Substitutions in a minibinder against a tRNA-binding domain

The target is the tRNA-binding domain of the phenylalanine--tRNA ligase beta subunit from Campylobacter jejuni.

Target sequence: LKAPDKVVVGYVKEKIKHENSDKLSICQVDIGSETLQIVCGAANVDAGQFVAVATKGAIMPNGMEIKEAKLRGVDSCGMLCSSLELGFEKINEGIMLLDESIGKLELGRPLN

Starting binder sequence: GYEEYLKELREILKEAIRLKDIIEDRDEKGVKNSVTKKERKRVHELVDRATELKEMIKAIARKRGGESKEAKDLFEQWNDIQFWSHTMVGPN

The predicted pose of the binder on its target:
């Protein structure tokens, strides 16, 4: 299996809790060329993590197209993916946390 | 067939929107644990079935020159629900 186009390595620089939601975090995610604001509801997201970032225009295996969105009043410009969503085996609960098992962790490197 | 799949996709969209409205209302009002375990399971079931229906509709549409405007509209609405579900409810 192979990750979709436009899914890249990112690094969570900052994570803050969404003021008006029990579940949501607002993340600043560095993809090398820019930092994206992404709203994430996964319990395991935290600053300091390398993550799989589906950027605007990505088509996920389930057919979902990644678009700019507003979630509970906050702009979100991408999605942090689970391993299952990318067509890989389940590695952990929640979003997929990347390490060098997938190769060198260069920010912005496509996972396909 | 195609029309039956579209009908089902439309019906489960109504259920998904109903659940979304309930969950969003709780979350806006500050209720802790705004998504119940039962609701999470049901939303995930609806999203999985929608994915399946979309694939079946697309397979038929390829043979007849593409998706109808109604099908495309439903796909867009489901795209919004799937994205919401991933974020608010959690990935499948």
């Amino acid at each position: 299996l192979k990750a979709p186009d436009k899914v890249v390595v990112g690094y969570v620089k900052e994570k803050i809790k969404h003021e008006n939601s029990d579940k949501l975090s607002i993340c600043q995610v560095d993809i090398g060329s820019e930092t994206l604001q992404i709203v994430c509801g996964a319990a395991n997201v935290d600053a300091g993590q390398f993550v799989a970032v589906a950027t605007k225009g990505a088509i996920m295996p389930n057919g979902m197209e990644i678009k700019e969105a507003k979630l509970r009043g906050v702009d979100s410009c991408g999605m942090l993916c689970s391993s299952l969503e990318l067509g890989f085996e389940k590695i952990n609960e929640g979003i997929m946390l990347l390490d060098e098992s997938i190769g060198k962790l260069e920010l912005g490197r496509p996972l396909n | 067939g195609y029309e039956e799949y579209l009908k089902e996709l439309r019906e489960i969209l109504k259920e998904a929107i109903r659940l979304k409205d309930i969950i969003e209302d709780r979350d806006e009002k500050g209720v802790k644990n705004s998504v119940t375990k039962k609701e999470r399971k049901r939303v995930h079931e609806l999203v999985d079935r929608a994915t399946e229906l979309k694939e079946m509709i697309k397979a038929i549409a390829r043979k007849r020159g593409g998706e109808s405007k109604e099908a495309k509209d439903l796909f867009e609405q489901w795209n919004d629900i799937q994205f919401w579900s991933h974020t608010m409810v959690g990935p499948n």

All structures and binding effects here are computed, and it would take experiments to confirm them.

1. Problem: Binder Asn79, in helix 3, lies against target Met64 and Glu65 and hydrogen-bonds to the Glu65 backbone. Could N79A give the binder a tighter hold on the target? Solution: No, the predicted hold is looser. The variant cannot be placed reliably, so its contacts are unknown, but alanine has no side-chain amide to make that hydrogen bond. The starting binder remains the parent sequence, the best so far, on which the next design is built.

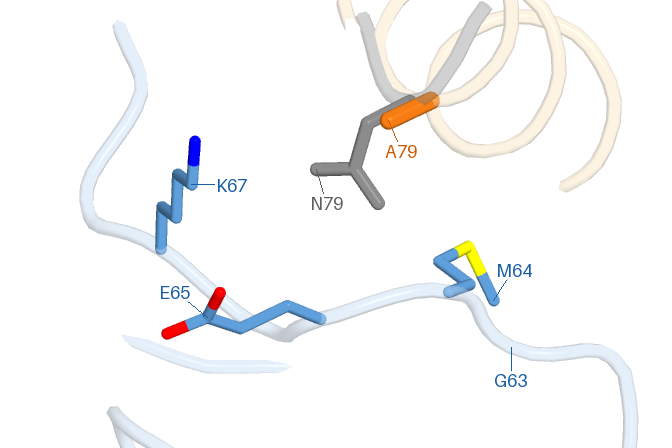
N79A is shown with the old side chain in gray, the new one in orange, and target Gly63, Met64, Glu65 and Lys67 in blue. Only one of the repeated predictions is pictured each time, with dashes for its possible hydrogen bonds; the description keeps to bonds found in a majority of the models.

2. Problem: Binder Thr87, in helix 3, rests against target Val39 and Leu71. Is the T87V variant going to bind the target worse? Solution: No, it is predicted to bind better, and it becomes the parent sequence. Valine keeps only the Leu71 contact. Exchanging a hydroxyl for a methyl may help because threonine's polar group sits among nonpolar side chains with no hydrogen bond to the target.

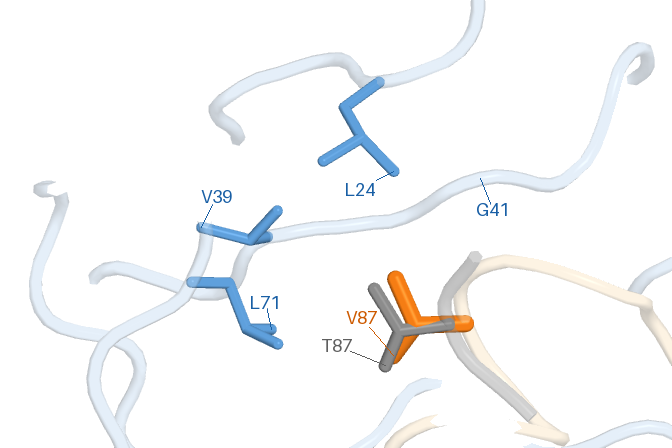
T87V appears beside target Leu24, Val39, Gly41 and Leu71.

3. Problem: Binder Glu24, in helix 1, forms a salt bridge with target Arg72. If you tried E24D, what outcome for binding would you anticipate? Solution: Essentially no change is predicted, and the parent sequence stands. Aspartate lies against Arg72 and hydrogen-bonds to it through the backbone. Binder Asp27 gains a bond to the target Lys23 backbone, while binder Glu28 and Asn79 lose some packing, so gains and losses may cancel.

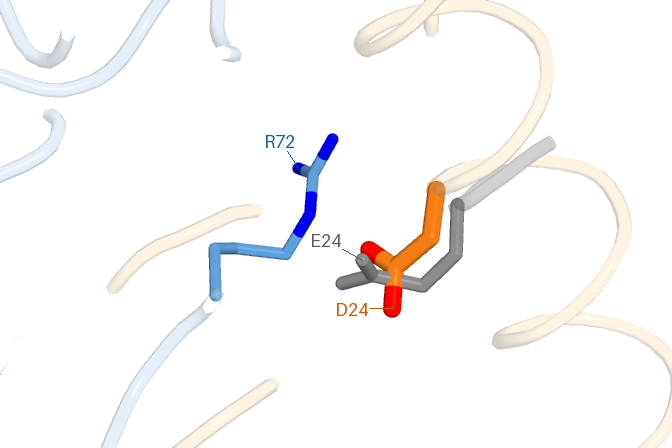
E24D is drawn with target Arg72.

4. Problem: Binder Asn92, at the end of the terminal loop, only grazes target Leu84. Could N92Q tighten the binder's hold? Solution: No, the modelled hold stays similar, and Asn92 is retained. Glutamine has the same faint contact, which suggests that the length of an amide side chain matters little at this edge.

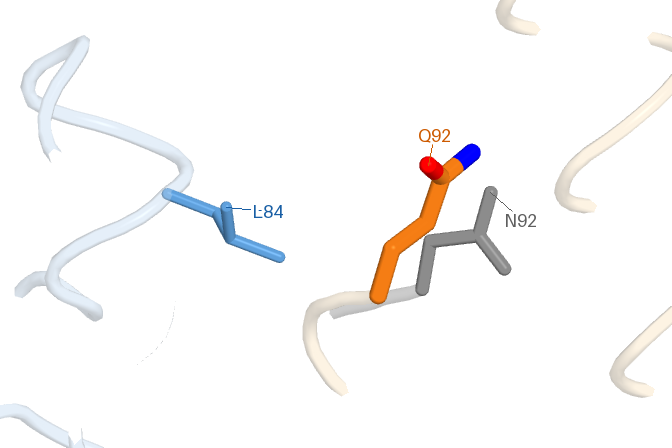
N92Q is shown near target Leu84.

5. Problem: Binder His86, in helix 3, sits against target Met79 and Glu85, hydrogen-bonding to Glu85 and the Leu80 backbone. Is the H86W variant going to bind worse? Solution: Yes, it is predicted to bind worse and is set aside. Tryptophan extends its packing to target Met60, Asn62 and Met64 but loses the hydrogen bonds, and binder Asn79 and Pro91 lose packing. The bulky ring may unsettle its neighbors more than its added surface repays.

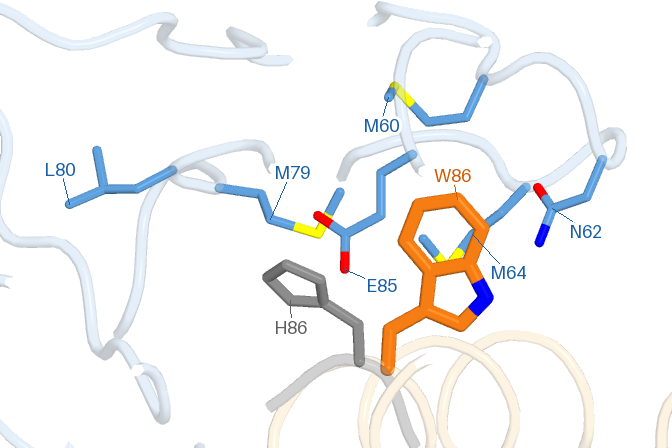
H86W appears among target Met60, Asn62, Met64, Met79, Leu80 and Glu85.

6. Problem: Binder Gln82, in helix 3, leans on target Met64. What would you expect Q82M to do to binding? Solution: The prediction is an improvement, and Q82M joins the parent sequence. Methionine keeps the Met64 contact, and binder Trp78 now settles against target Gly63 and Met64. A flexible nonpolar chain probably suits the target's methionine better than an amide does.

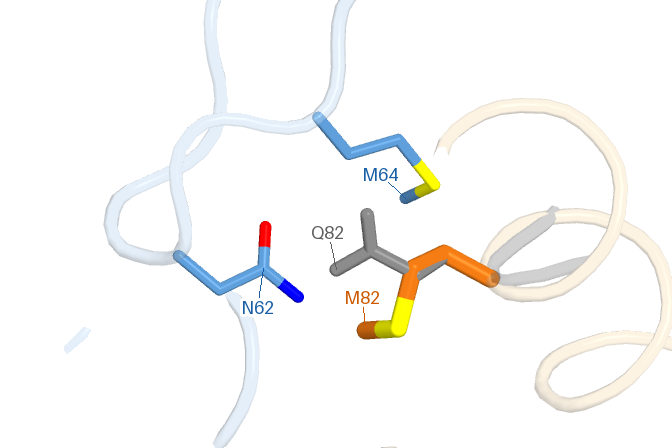
Q82M is drawn with target Asn62 and Met64.

7. Problem: In helix 1, binder Glu24 now only brushes target Arg72, while binder Asp27 forms a salt bridge with that arginine and both touches and hydrogen-bonds to target Ser21. Could E24D with D27S give a tighter hold? Solution: No, the computed hold is looser, and neither is kept. Asp24 has no stable target contact, and Ser27 makes only a hydrogen bond to Arg72. Since E24D alone is about neutral in design 3, losing Asp27's charge and Ser21 bond is the likelier cause.

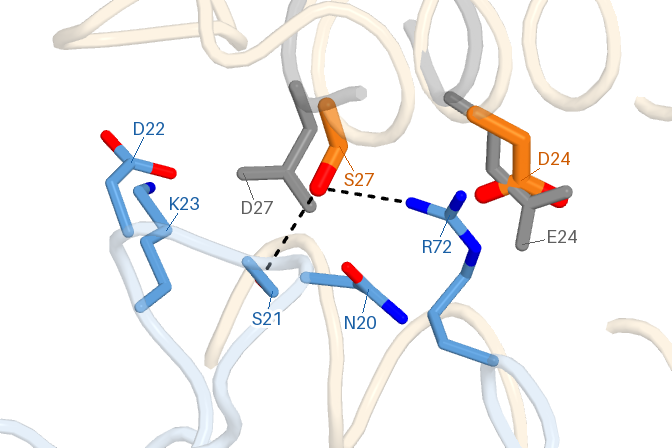
D27S and E24D are shown with target Asn20, Ser21, Asp22, Lys23 and Arg72.

8. Problem: In helix 3, binder Val87 contacts target Leu71, and binder Met88 contacts target Lys23 and Leu24. Will a design with V87Y and M88Q bind worse? Solution: Yes, far worse by prediction, so the parent sequence stays. Tyrosine reaches target Val39, Cys40, Leu71 and Met79 and hydrogen-bonds to the Gly78 backbone, while glutamine hardly meets the target. Crowding by the ring or loss of methionine's packing could be responsible, and this design cannot separate them.

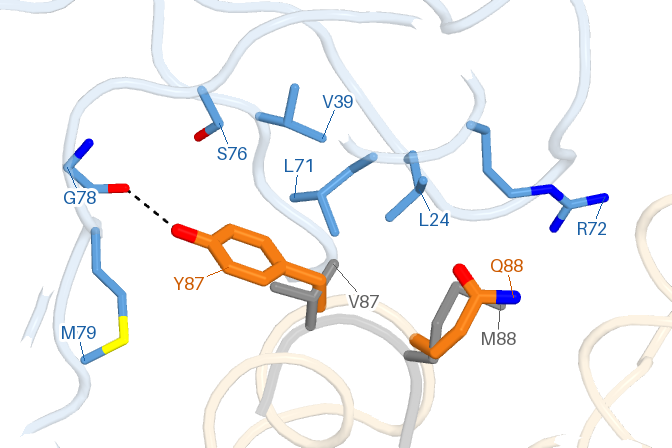
V87Y and M88Q appear with target Leu24, Val39, Leu71, Arg72, Ser76, Gly78 and Met79.

9. Problem: Binder Val89, in helix 3, skims target Lys23, and binder Pro91, in the following loop, rests on target Glu85. If you tried V89F with P91I, what would you anticipate? Solution: A decline in predicted binding, so both are dropped. Phenylalanine finds no lasting target contact, and isoleucine lies against target Ser82 and Gly94 instead. An unpartnered aromatic ring or the loss of proline's rigidity might be costly, though neither is tested alone.

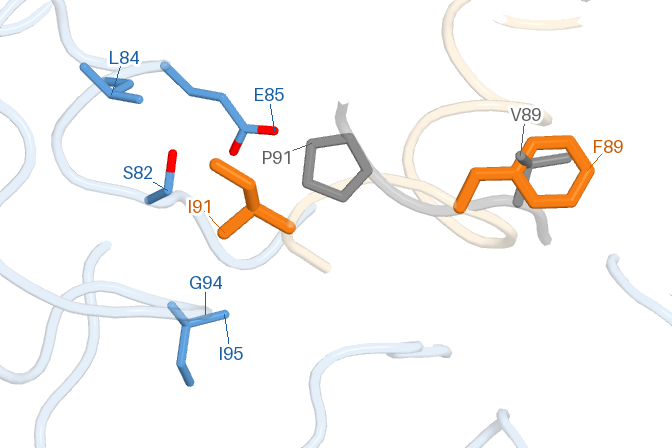
P91I and V89F are shown with the old binder laid onto the new pose, near target Ser82, Leu84, Glu85, Gly94 and Ile95.

10. Problem: Binder Trp78, in helix 3, covers target Asn62, Gly63 and Met64. Could W78K strengthen the binder's hold? Solution: No, a looser hold is predicted, and Trp78 stays. Lysine makes no consistent target contact, and packing shifts elsewhere. A broad ring can lie over the backbone exposed at a glycine, which a slender, charged chain probably does poorly.

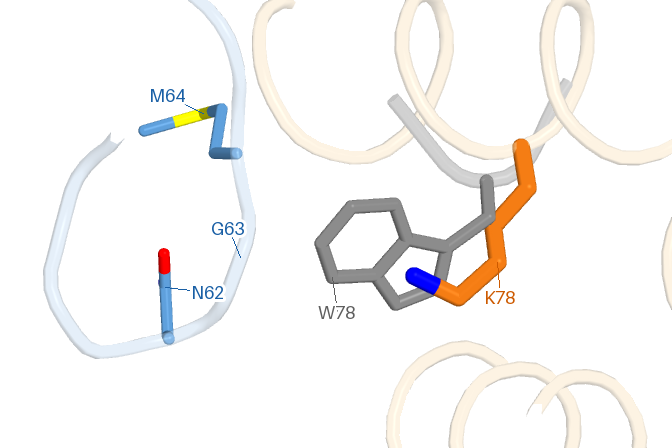
W78K is drawn beside target Asn62, Gly63 and Met64.

11. Problem: Binder Lys54, in helix 2, is only just in reach of target Asn62 and Gly63. Is the K54R variant going to bind worse? Solution: No, the computed binding is better, and K54R enters the parent sequence. Arginine touches the same residues just as lightly, so the contacts do not explain the gain.

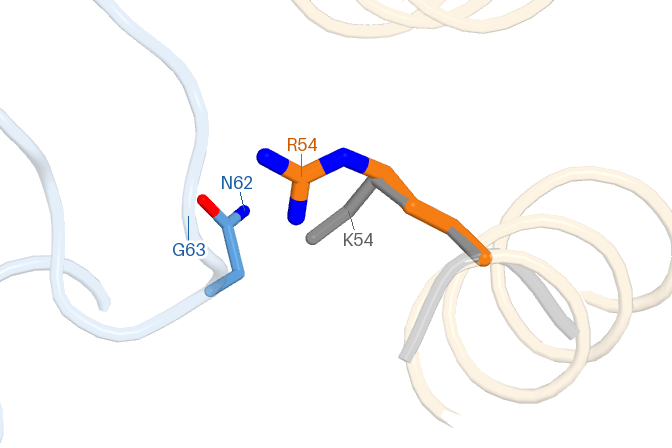
K54R is shown near target Asn62 and Gly63.

12. Problem: Binder Arg54 has only that marginal contact with target Asn62 and Gly63. If you tried R54S, what outcome would you anticipate? Solution: Predicted binding declines, and the parent sequence is unchanged. Serine has no steady partner on the target. Binder Thr51 and Pro91 gain packing, but binder Trp78 comes away from target Gly63 and Met64, suggesting that arginine helps position the tryptophan.

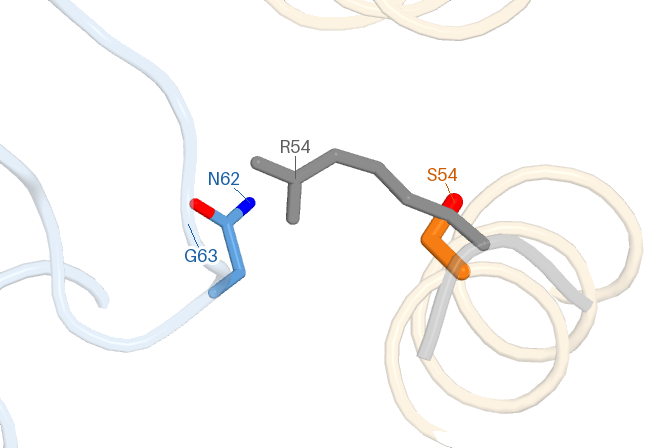
R54S appears with target Asn62 and Gly63.

13. Problem: Binder Asp27 touches target Ser21, hydrogen-bonds to it and to the Asp22 backbone, and pairs with the charge of target Arg72. Could D27Y give a tighter hold? Solution: No, the modelled hold loosens, so Asp27 remains. Tyrosine lies against Ser21 and Arg72 without the hydrogen bonds or salt bridge. As in design 7, these polar target loops seem to prefer a compact carboxylate.

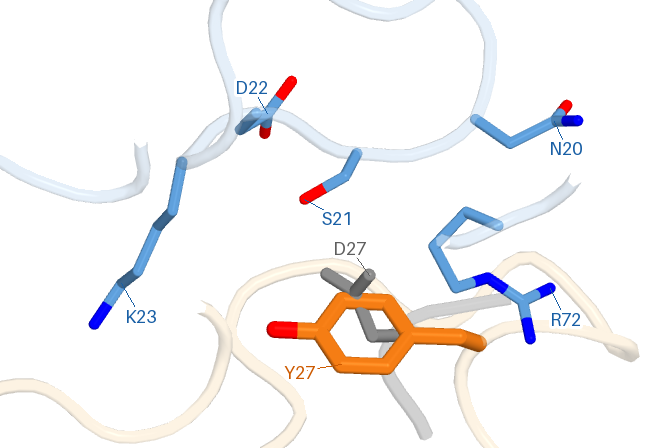
D27Y is drawn among target Asn20, Ser21, Asp22, Lys23 and Arg72.

14. Problem: Binder Arg54 still sits at the fringe of target Asn62 and Gly63. Is the R54F variant going to bind worse? Solution: Yes, worse in the prediction, and arginine is kept. Phenylalanine makes no stable target contact, and the shifts seen with serine recur, including binder Trp78's loss of target Gly63 and Met64. Bulk alone apparently cannot replace arginine.

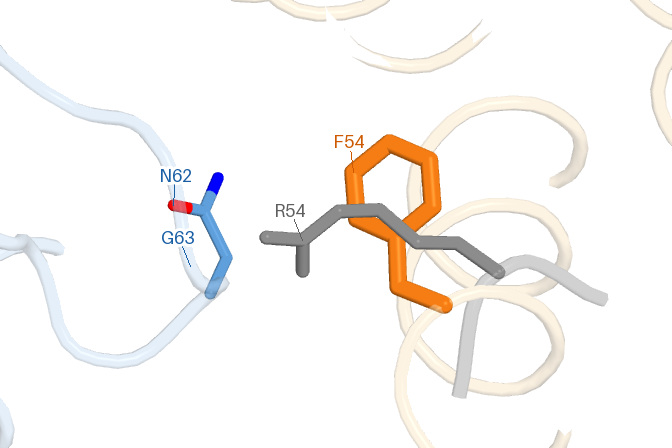
R54F is shown beside target Asn62 and Gly63.

15. Problem: Binder His86 contacts target Met79 and Glu85, with hydrogen bonds to Glu85 and the Leu80 backbone. What outcome would you anticipate from H86D? Solution: Essentially no change in computed binding, and His86 stays. Aspartate loses the hydrogen bonds and puts its negative charge against Glu85, while binder Val87 gains contact with target Cys40. The contacts do not readily explain this tolerance, but alongside H86W it suggests that excess bulk matters more here than the hydrogen bonds.

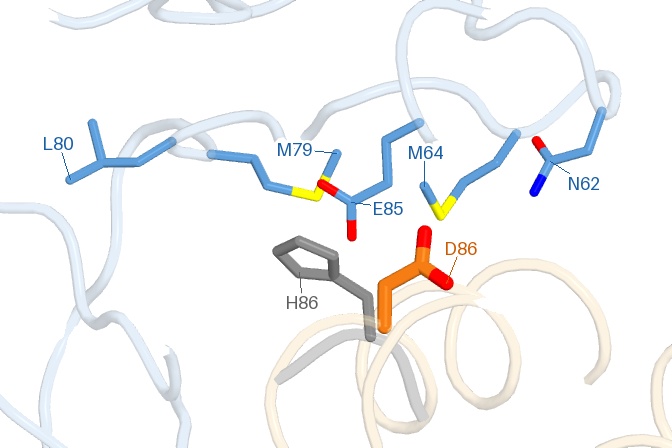
H86D appears with target Asn62, Met64, Met79, Leu80 and Glu85.

16. Problem: Binder Asn79 touches target Met64 and bonds to the Glu65 backbone, while binder Met82 lies on target Asn62 and Met64. Could N79I with M82R tighten the hold? Solution: No, the predicted hold is far looser, and the design is discarded. No trustworthy pose emerges. Isoleucine cannot make asparagine's side-chain hydrogen bond, and arginine brings charge to a largely nonpolar contact, so either or both may be at fault.

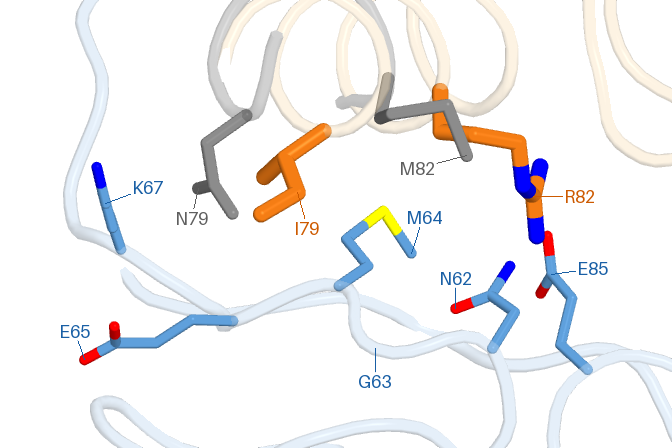
M82R and N79I are drawn with target Asn62, Gly63, Met64, Glu65, Lys67 and Glu85.

17. Problem: Binder Glu24 forms a salt bridge with target Arg72, and binder Val87 rests on target Leu71. Is a design with E24D and V87E going to bind worse? Solution: No, it is predicted to bind better and becomes the parent sequence. Asp24 lies against Arg72, while Glu87 contacts target Cys40 and Leu71 and hydrogen-bonds to the Gly41 backbone. Binder Phe83 and Trp84 gain packing, though some other contacts lapse. E24D alone is about neutral in an earlier parent sequence, so V87E probably supplies the gain by combining packing with a satisfied polar tip.

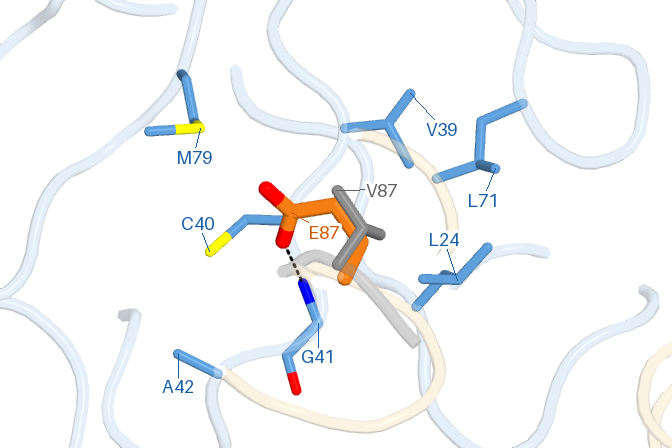
V87E is shown among target Leu24, Val39, Cys40, Gly41, Ala42, Leu71 and Met79.

18. Problem: Binder Asn79 bonds to the target Glu65 backbone, and binder Met82 touches target Asn62 and Met64. If you tried N79I with M82W, what would you anticipate? Solution: A large decline in predicted binding, so neither is carried forward. Isoleucine meets target Met64 and Lys67, and tryptophan meets target Asn62, Met64 and Met79. The backbone bond disappears, as does binder Glu76's salt bridge to Lys67. Every design that replaces Asn79 fares worse, which points to its hydrogen bond, although tryptophan's bulk may contribute.

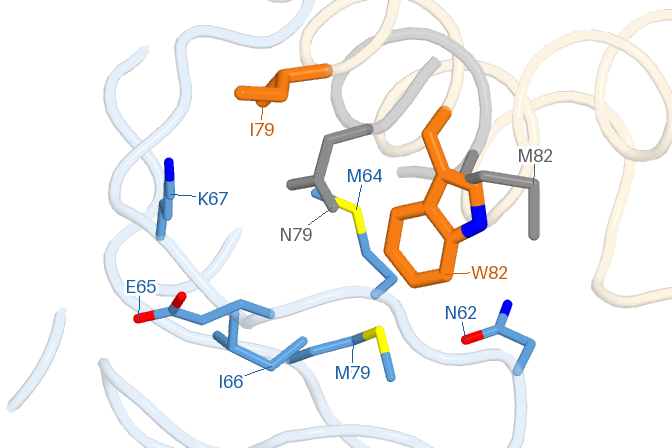
M82W and N79I appear with target Asn62, Met64, Glu65, Ile66, Lys67 and Met79.

19. Problem: Binder Glu87 lies against target Cys40 and Leu71 and bonds to the Gly41 backbone. Could E87D give a tighter hold? Solution: No, the computed hold is looser, and Glu87 stays. Aspartate keeps those contacts, but binder Met82 loses target Asn62 and binder Trp84 loses target Leu71, while binder Phe83 gains target Met64. The shorter chain may force helix 3 to shift to reach the same backbone.

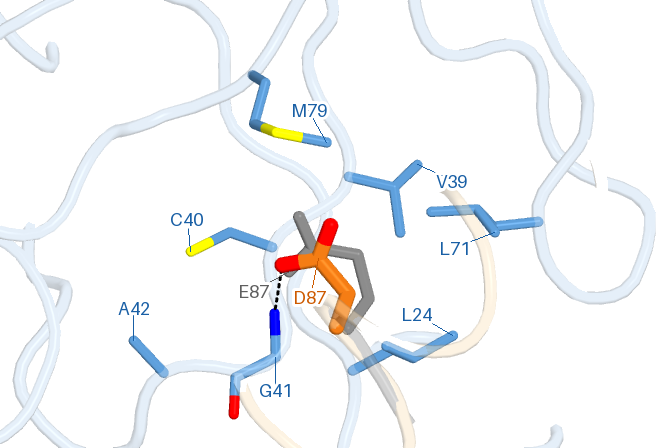
E87D is drawn among target Leu24, Val39, Cys40, Gly41, Ala42, Leu71 and Met79.

The best overall is design 17, which differs from the start by E24D, K54R, Q82M and T87E. It is predicted to bind far better than the start, and its interface is modelled with confidence.

Final binder sequence: GYEEYLKELREILKEAIRLKDIIDDRDEKGVKNSVTKKERKRVHELVDRATELREMIKAIARKRGGESKEAKDLFEQWNDIMFWSHEMVGPN

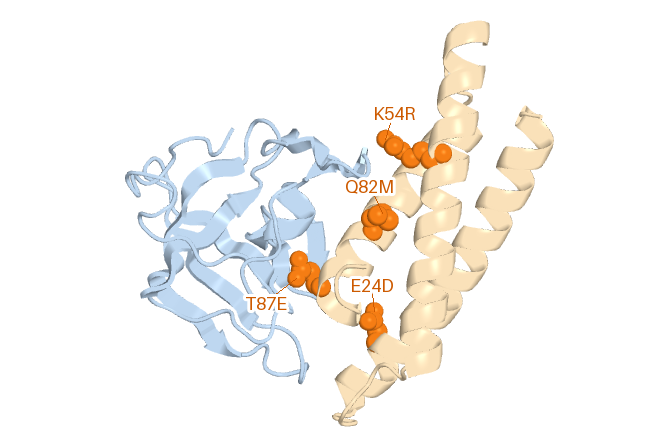
The whole final complex has the target in pale blue and the binder in pale orange, with side chains that differ from the start as orange spheres.

The predictions favor a binder whose helix 3 combines nonpolar packing with hydrogen bonds to the target's backbone. Binder position 79 favors asparagine, bonded to target Glu65, and position 87 favors glutamate, whose length seems to suit the bond to target Gly41. A broad ring at binder position 78 and methionine at 82 cover the patch around target Met64. Binder Phe83 and Trp84 rest on target Leu71, binder Met88 rests on target Leu24, and binder Glu76 pairs with target Lys67, though none of these is varied alone.

Elsewhere in the binder, the predictions favor aspartate at 27, facing target Ser21, Asp22 and Arg72, and arginine at 54, which may act indirectly. Binder position 24 accepts either acid, 92 either amide, and 86 histidine or aspartate. The predictions argue against large aromatic rings at 27, 54 and 86, against shortening the side chain at 54 or the glutamate at 87, and against giving up Trp78 or Asn79, even when a replacement touches more of the target.